# Shaping a helical binder for an Entamoeba BRCT domain

Our target was a BRCT domain-containing protein from Entamoeba, possibly just one domain of it. The site was a mostly helical surface, greasy in the middle and edged with polar and charged side chains.

Target sequence: MNSLSSKTINQQFFNGYIISLSGFSVQEKLIMKGMIEECGGMCTDDMNSSTITFLIAKALSSEKARCALRWGVPVLNFQWLFDCLKEGRVISINKYVLNTFSY

Starting binder, 65 residues: MSRREYFRTLARLVLEARRELYKEAPKEISEEEVERLIERSGNPPDFREGLFDLFEAVFEKLEEE

In silico complex, binder last:
Amino acid sequence: MNSLSSKTINQQFFNGYIISLSGFSVQEKLIMKGMIEECGGMCTDDMNSSTITFLIAKALSSEKARCALRWGVPVLNFQWLFDCLKEGRVISINKYVLNTFSY
Amino acid sequence: MSRREYFRTLARLVLEARRELYKEAPKEISEEEVERLIERSGNPPDFREGLFDLFEAVFEKLEEE
């Protein structure tokens, strides 16, 4: 019966994570917000250095991304979120960090 | 949001993310692929079991091409 959870359905693995999004359309944000919240995370439009765990952005050129870089908040590619959901856990951010500078 | 809009939006998110991350050439998902995804998925899709199995299958198909 519970021989294997091949799809990894441990569903609250984002509990305690607060994630902001930058550069996505309204429809894209609705999907990403649903993904994060179904796994117990919080998705917010606010940029607050004391609460935001990660920013997910399309590029480093946005105002949100520049704020995150100044505060030392990691800025990640969307693939990180997708891969976390696929794995059913929070995975290492290392491969997903966007290039750190924009002028 | 309709199921078709959902899957089209998600496919675009993944393709654009991979292009930026791996510098792959972009590939677009056809309207026919979207229709097949809609027909295969539950309504609404189960995030845990249905969505990622289905999307992974489509994603693997797009990579083969």
């Amino acid at each position: 019966m519970n021989s294997l959870s091949s799809k990894t359905i441990n569903q609250q693995f984002f509990n305690g994570y607060i994630i902001s999004l930058s550069g996505f359309s309204v429809q894209e944000k609705l999907i990403m917000k649903g993904m994060i919240e179904e796994c117990g995370g919080m998705c917010t439009d606010d940029m607050n250095s004391s609460t935001i765990t990660f920013l997910i952005a399309k590029a480093l050129s946005s105002e949100k991304a520049r704020c995150a870089l100044r505060w030392g908040v990691p800025v990640l590619n969307f693939q990180w979120l997708f891969d976390c959901l696929k794995e059913g856990r929070v995975i290492s951010i290392n491969k997903y960090v966007l290039n750190t500078f924009s002028y | 949001m309709s199921r078709r809009e959902y899957f089209r939006t998600l496919a675009r998110l993944v393709l654009e993310a991979r292009r930026e991350l791996y510098k792959e050439a972009p590939k677009e998902i056809s309207e026919e692929e979207v229709e097949r995804l809609i027909e295969r998925s539950g309504n609404p899709p189960d995030f845990r079991e249905g969505l990622f199995d289905l999307f992974e299958a489509v994603f693997e198909k797009l990579e083969e091409e």

Nothing was measured in a lab: every structure was computed, and every effect was judged from how a model rated the interface.

At the start, the binder's helix 1 ran from the target's Ile31, across Phe78, to Tyr96, while helix 3 leaned on the target's Phe82, Leu85 and Lys86. Each variant added its swaps to the running best.

## Along helix 1

We begin with E5D and L21M, which together had a neutral influence on predicted binding. Binder position 5 lost only a fleeting touch with the target's Gln27. Met21 covered the target's Asn77, Gln79 and Tyr96 just as leucine had, one greasy side chain standing in for another. The starting design stayed.

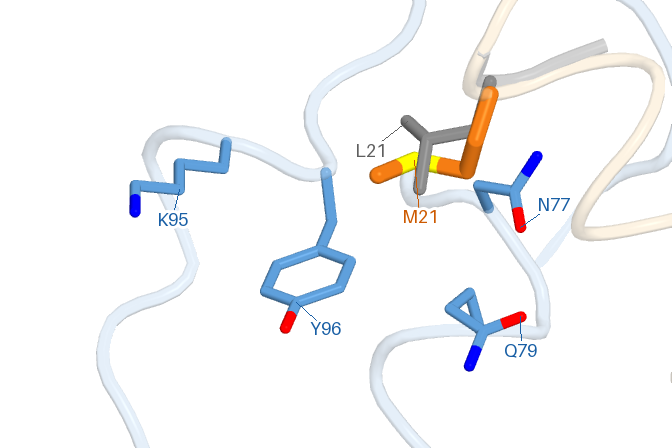
L21M beside the target's Asn77, Gln79, Lys95 and Tyr96, with the old side chain gray, the new one orange and target residues blue. These views use one predicted model apiece and draw its polar contacts as dashes; the text follows the consensus of the predictions, so the two can differ.

The binder with T9Y was predicted to underperform the running best by far, and was dropped. Thr9 had nestled against the target's Gln27, Glu28 and Ile31. With tyrosine the model found no convincing placement, perhaps because the ring was too bulky there.

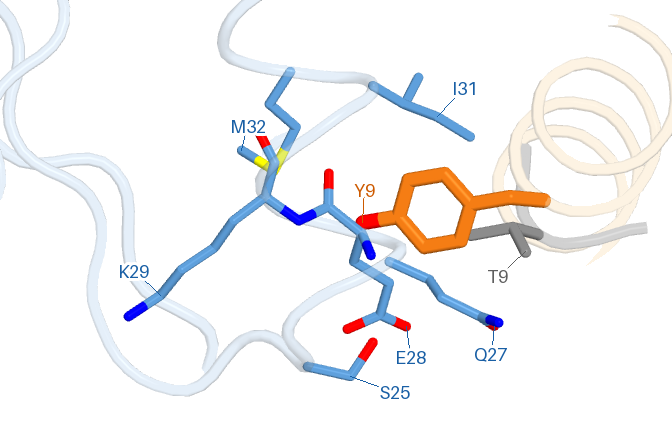
T9Y, laid onto the earlier design's pose, near the target's Gln27, Glu28 and Ile31.

Once Y6A, L21F and V34I were made, the modelled interaction was strengthened, giving a new running best. Phe21 kept leucine's partners and also reached the target's Lys95. Ala6 only grazed the target's Ile31, where tyrosine had rested, and position 34, in helix 2, stayed out of the interface. The binder also shifted: its Leu10, Leu13 and Glu16 picked up the target's Ile31, Phe82 and Phe78, respectively, while its Ala17 lost a backbone hydrogen bond to Asn77. No one swap could claim the gain.

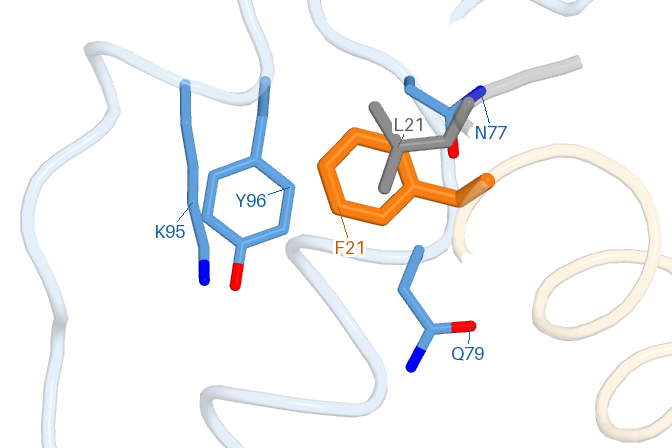
L21F among the target's Asn77, Gln79, Lys95 and Tyr96.

F21S, within the binding region, strongly disfavored predicted binding and was discarded. No reliable pose remained. Presumably little serine could not replace the ring's broad contact with the target's Tyr96 and its neighbors.

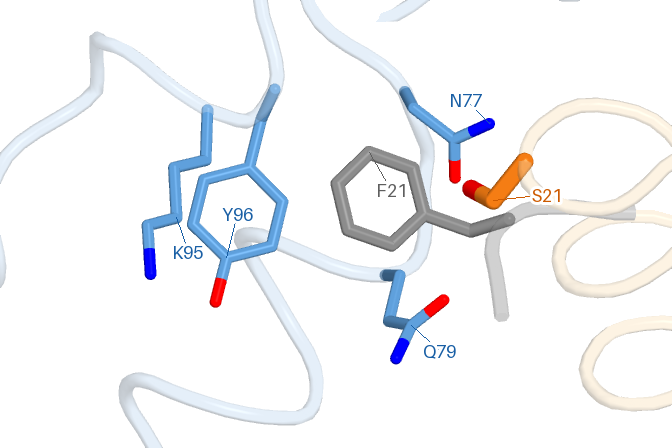
F21S with the target's Asn77, Gln79, Lys95 and Tyr96.

## The hydrophobic middle and its rim

The binder with L10R, F55V and E56S fell far short of the running best in the prediction, and could not be placed with confidence. Leu10 had lain on the target's Ile31 and Met35, and Phe55 on its Leu4, Met35, Phe82, Leu85 and Lys86; Glu56 had merely skimmed its N-terminus. Burying a charge or shrinking a central side chain could each be costly, but this variant did not separate them.

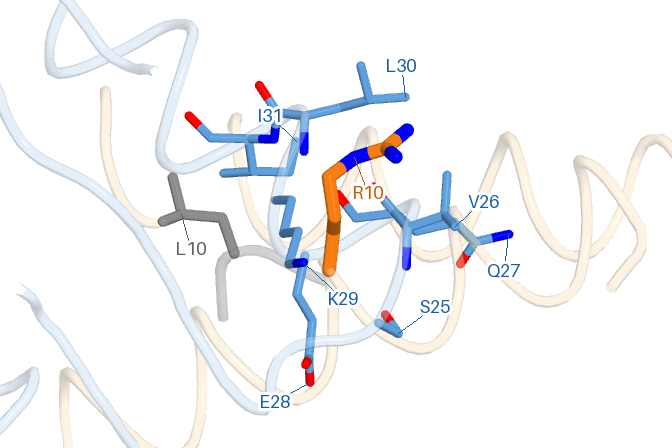
L10R, laid onto the earlier design's pose, near the target's Gln27, Glu28 and Ile31.

With T9L, the computed interaction was preserved, and we kept threonine. Leu9 added the target's Gln27 to the existing contacts with Glu28 and Ile31. So this spot apparently had room for leucine, though not for tyrosine.

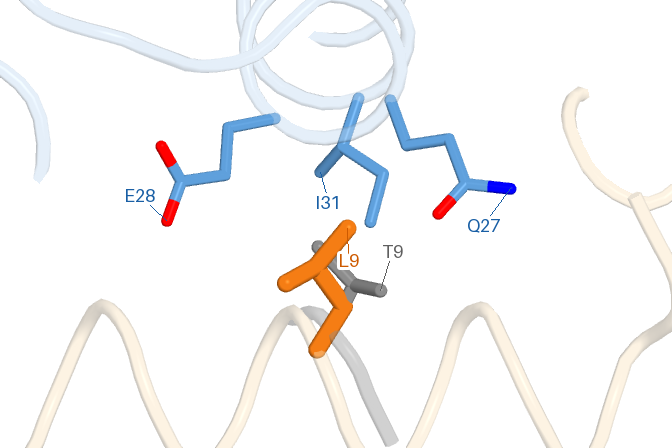
T9L against the target's Gln27, Glu28 and Ile31.

M1W, A17L and F59L together disfavored predicted binding and were set aside. Trp1 held the target's Gln27 but lost methionine's contacts with Leu30 and Ile31. Leu17 kept the target's Phe78 and Phe82 but lost Gln79, while Leu59 still met Lys86. Nearby helix 1 contacts also disappeared, as though a larger residue at 17 had propped the helix away.

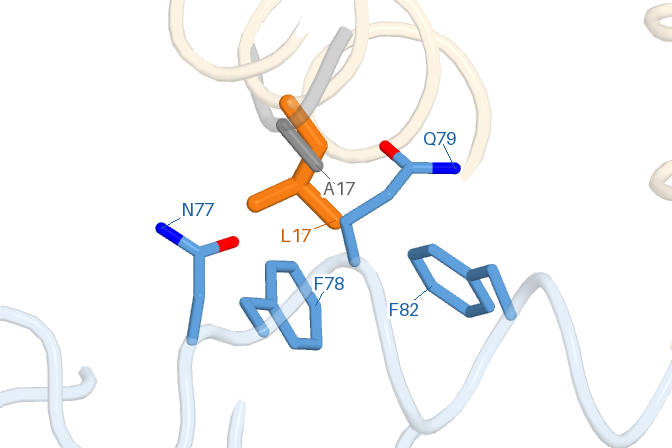
A17L facing the target's Asn77, Phe78, Gln79 and Phe82.

The binder with E56D matched the running best in the model, so it was not adopted. Where glutamate had brushed the target's N-terminus, the shorter aspartate hydrogen-bonded to the backbone of Ser5. A bond so close to the rim may gain little over one to water.

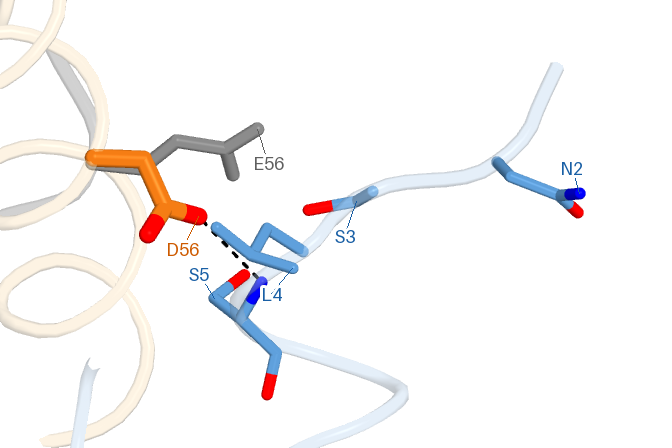
E56D beside the target's Asn2, Ser3, Leu4 and Ser5.

Once A17L and F47I were made, the predicted interaction was severely undermined, leaving no dependable pose. Phe47 had scarcely reached the target's Ile31, whereas Ala17 had fitted against its Phe78, Gln79 and Phe82. Crowding at 17 would fit both Leu17 variants, although that swap was never tested alone.

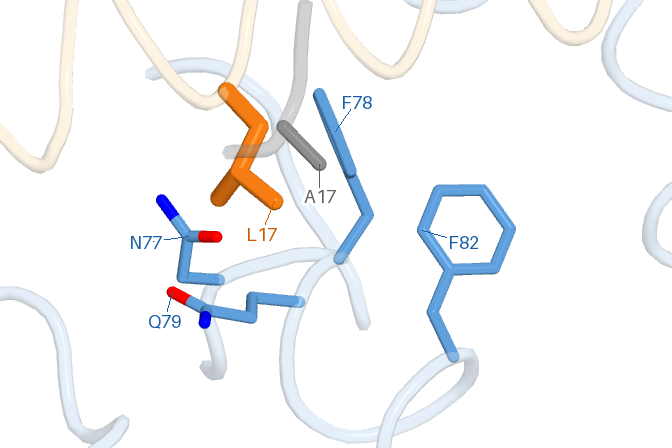
A17L with the target's Asn77, Phe78, Gln79 and Phe82.

## Helix 3 and its neighbors

The combination of V14A, F47M and E56R disfavored modelled binding and was left behind. Ala14 still met the target's Phe82, Met47 lost a faint touch with Ile31, and Arg56 only brushed Ser5. The binder's Arg48 traded its salt bridge from the target's Glu37 to Glu38, and its Tyr22 lost a hydrogen bond to Asp83. These changes singled out no culprit.

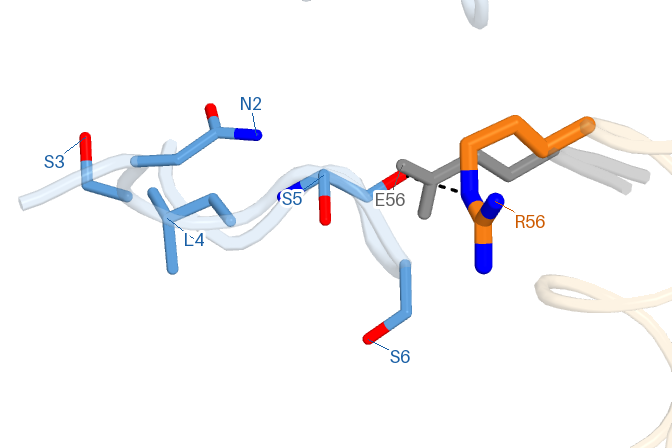
E56R near the target's residues Asn2 through Ser6.

The binder with F59A was predicted to underperform the running best, so phenylalanine stayed. The ring had rested on the target's Lys86; alanine touched Phe82 instead. Meanwhile the binder's Leu13 and Ala17 lost Phe82, and its Glu16 lost Phe78, suggesting that the ring had helped seat both helices.

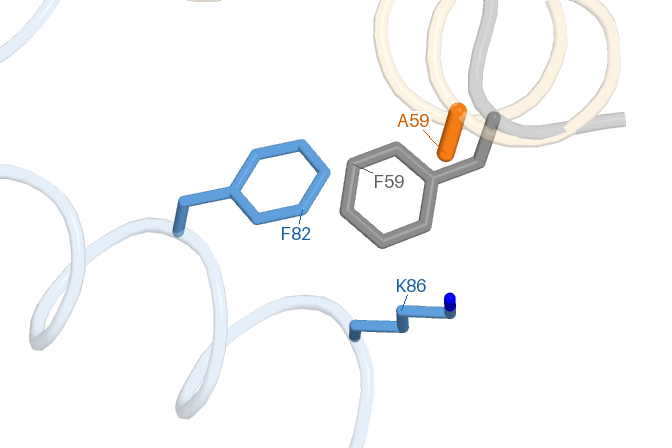
F59A with the target's Phe82 and Lys86.

After R48T, the expected interaction was essentially unchanged, and arginine remained. It had lain over the target's Gly34 and formed a salt bridge with Glu37, while threonine hardly reached Gly34 or Glu38. That charge pair seemed dispensable.

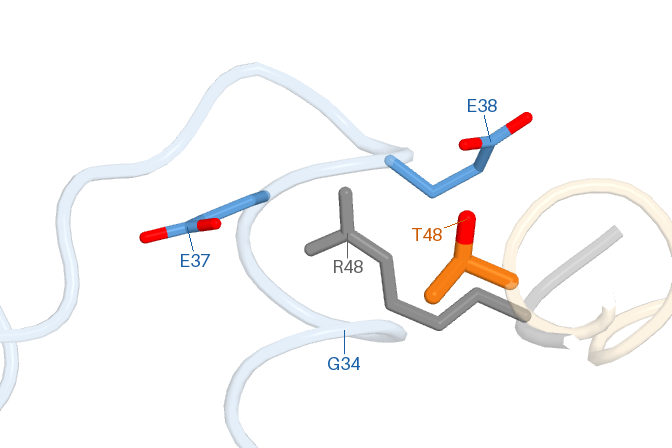
R48T opposite the target's Gly34, Glu37 and Glu38.

E20Q and F55L together strongly favored predicted binding, and became the running best. Glu20 had only skimmed the target's Asn77 and Phe78. Glutamine, whose amide can donate hydrogen bonds as well as accept them, bonded to the target's Asn77 and the backbone of Lys58. Leu55 touched less than phenylalanine had, but held the target's Phe82 and Leu85, and the binder's Leu10 now reached Phe82 too. Better polar pairing, easier packing, or both may have helped.

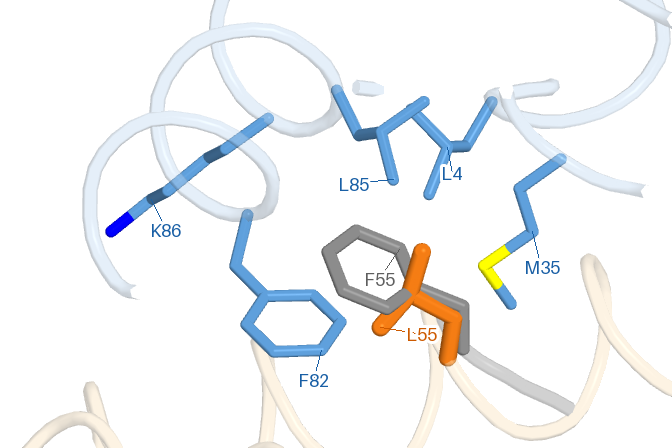
F55L among the target's Leu4, Met35, Phe82, Leu85 and Lys86.

## The patches around the target's Tyr96 and Gly34

The binder with V14A and F21N trailed the running best by a wide predicted margin and was dropped. Ala14 retained the target's Phe82, but Asn21 lost Lys95 and Tyr96 and barely reached Asn77 and Gln79. Losing the ring was the likelier cause, though a share for Ala14 could not be excluded.

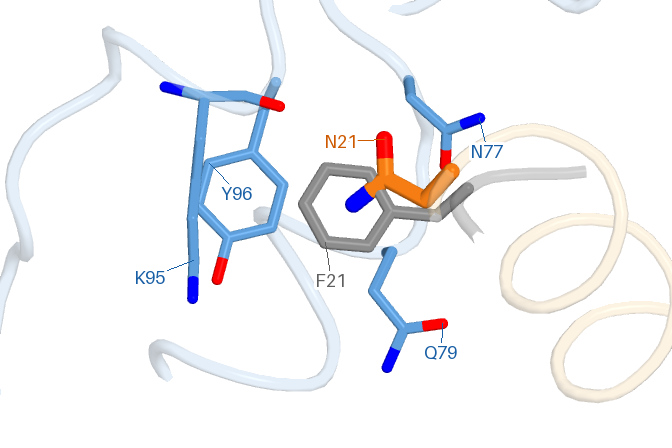
F21N beside the target's Asn77, Gln79, Lys95 and Tyr96.

When F21S was made in this newer background, the modelled interaction was undermined, so Phe21 stayed. This time a pose survived. Serine touched the target's Gln79 and hydrogen-bonded to Asn77, but the binder's Gln20 lost its own bond there, and nothing at 21 reached Lys95 or Tyr96. A polar contact apparently could not pay for the missing surface.

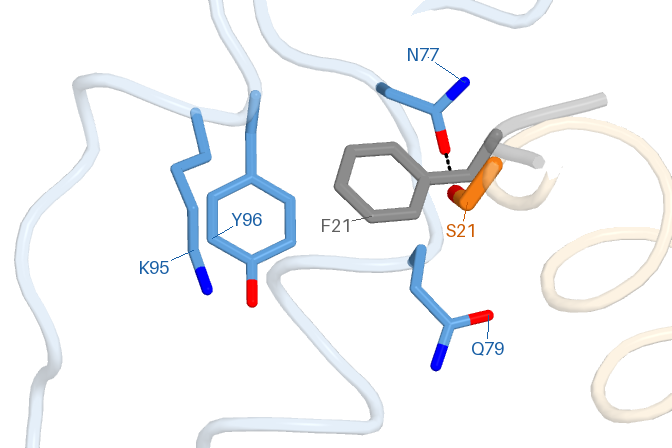
F21S in the newer background, with the target's Asn77, Gln79, Lys95 and Tyr96.

R48F favored predicted binding and was carried forward. Phenylalanine gave up arginine's salt bridges to the target's Glu37 and Glu38 but still lay on Gly34 and Glu38, while the binder's Leu51 gained Met35. Glycine leaves a flat opening on a helix, which a ring may cover better than a flexible, charged chain.

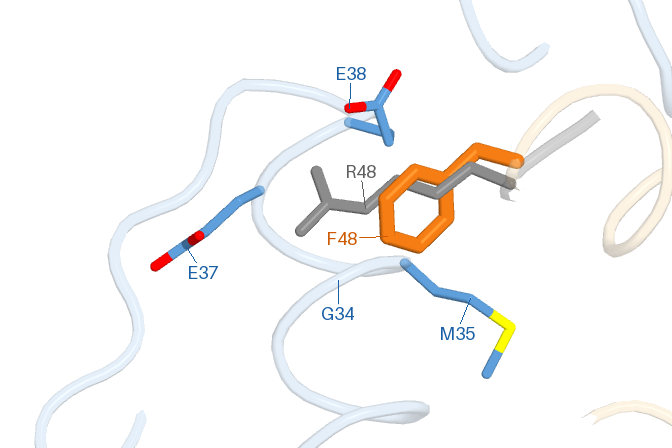
R48F over the target's Gly34, Met35, Glu37 and Glu38.

## What this surface asks of a binder

That variant was the overall best. It carried Y6A, E20Q, L21F, V34I, R48F and F55L, and had a confidently predicted interface that rated far above the start.

Final binder: MSRREAFRTLARLVLEARRQFYKEAPKEISEEEIERLIERSGNPPDFFEGLFDLLEAVFEKLEEE

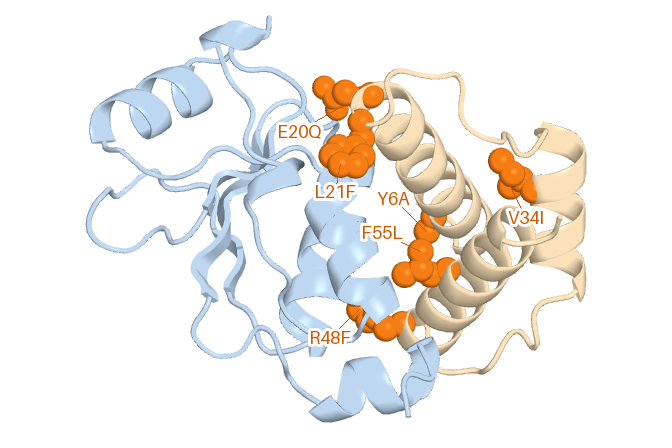
The final complex, target pale blue and binder pale orange, with side chains that differ from the start as orange spheres.

The predictions favored a hydrophobic center, with the binder's Leu10, Leu13, Val14, Phe52 and Leu55 covering the target's Ile31, Met35, Phe78, Phe82 and Leu85. Around it they favored aromatic rings at binder position 21 against the target's Lys95 and Tyr96, at 48 over Gly34, and at 59 by Lys86. The best designs also kept alanine at 17 and had a hydrogen-bonding glutamine at 20, though neither was tested in isolation.

The predictions argued against small polar residues at 21, alanine at 59 and tyrosine at 9, where threonine or leucine sufficed. Leucine at 17, and arginine at 10 with valine at 55, were suspect only from combined swaps. At the rim, neither an extra hydrogen bond from 56 nor a salt bridge from 48 brought a clear predicted benefit.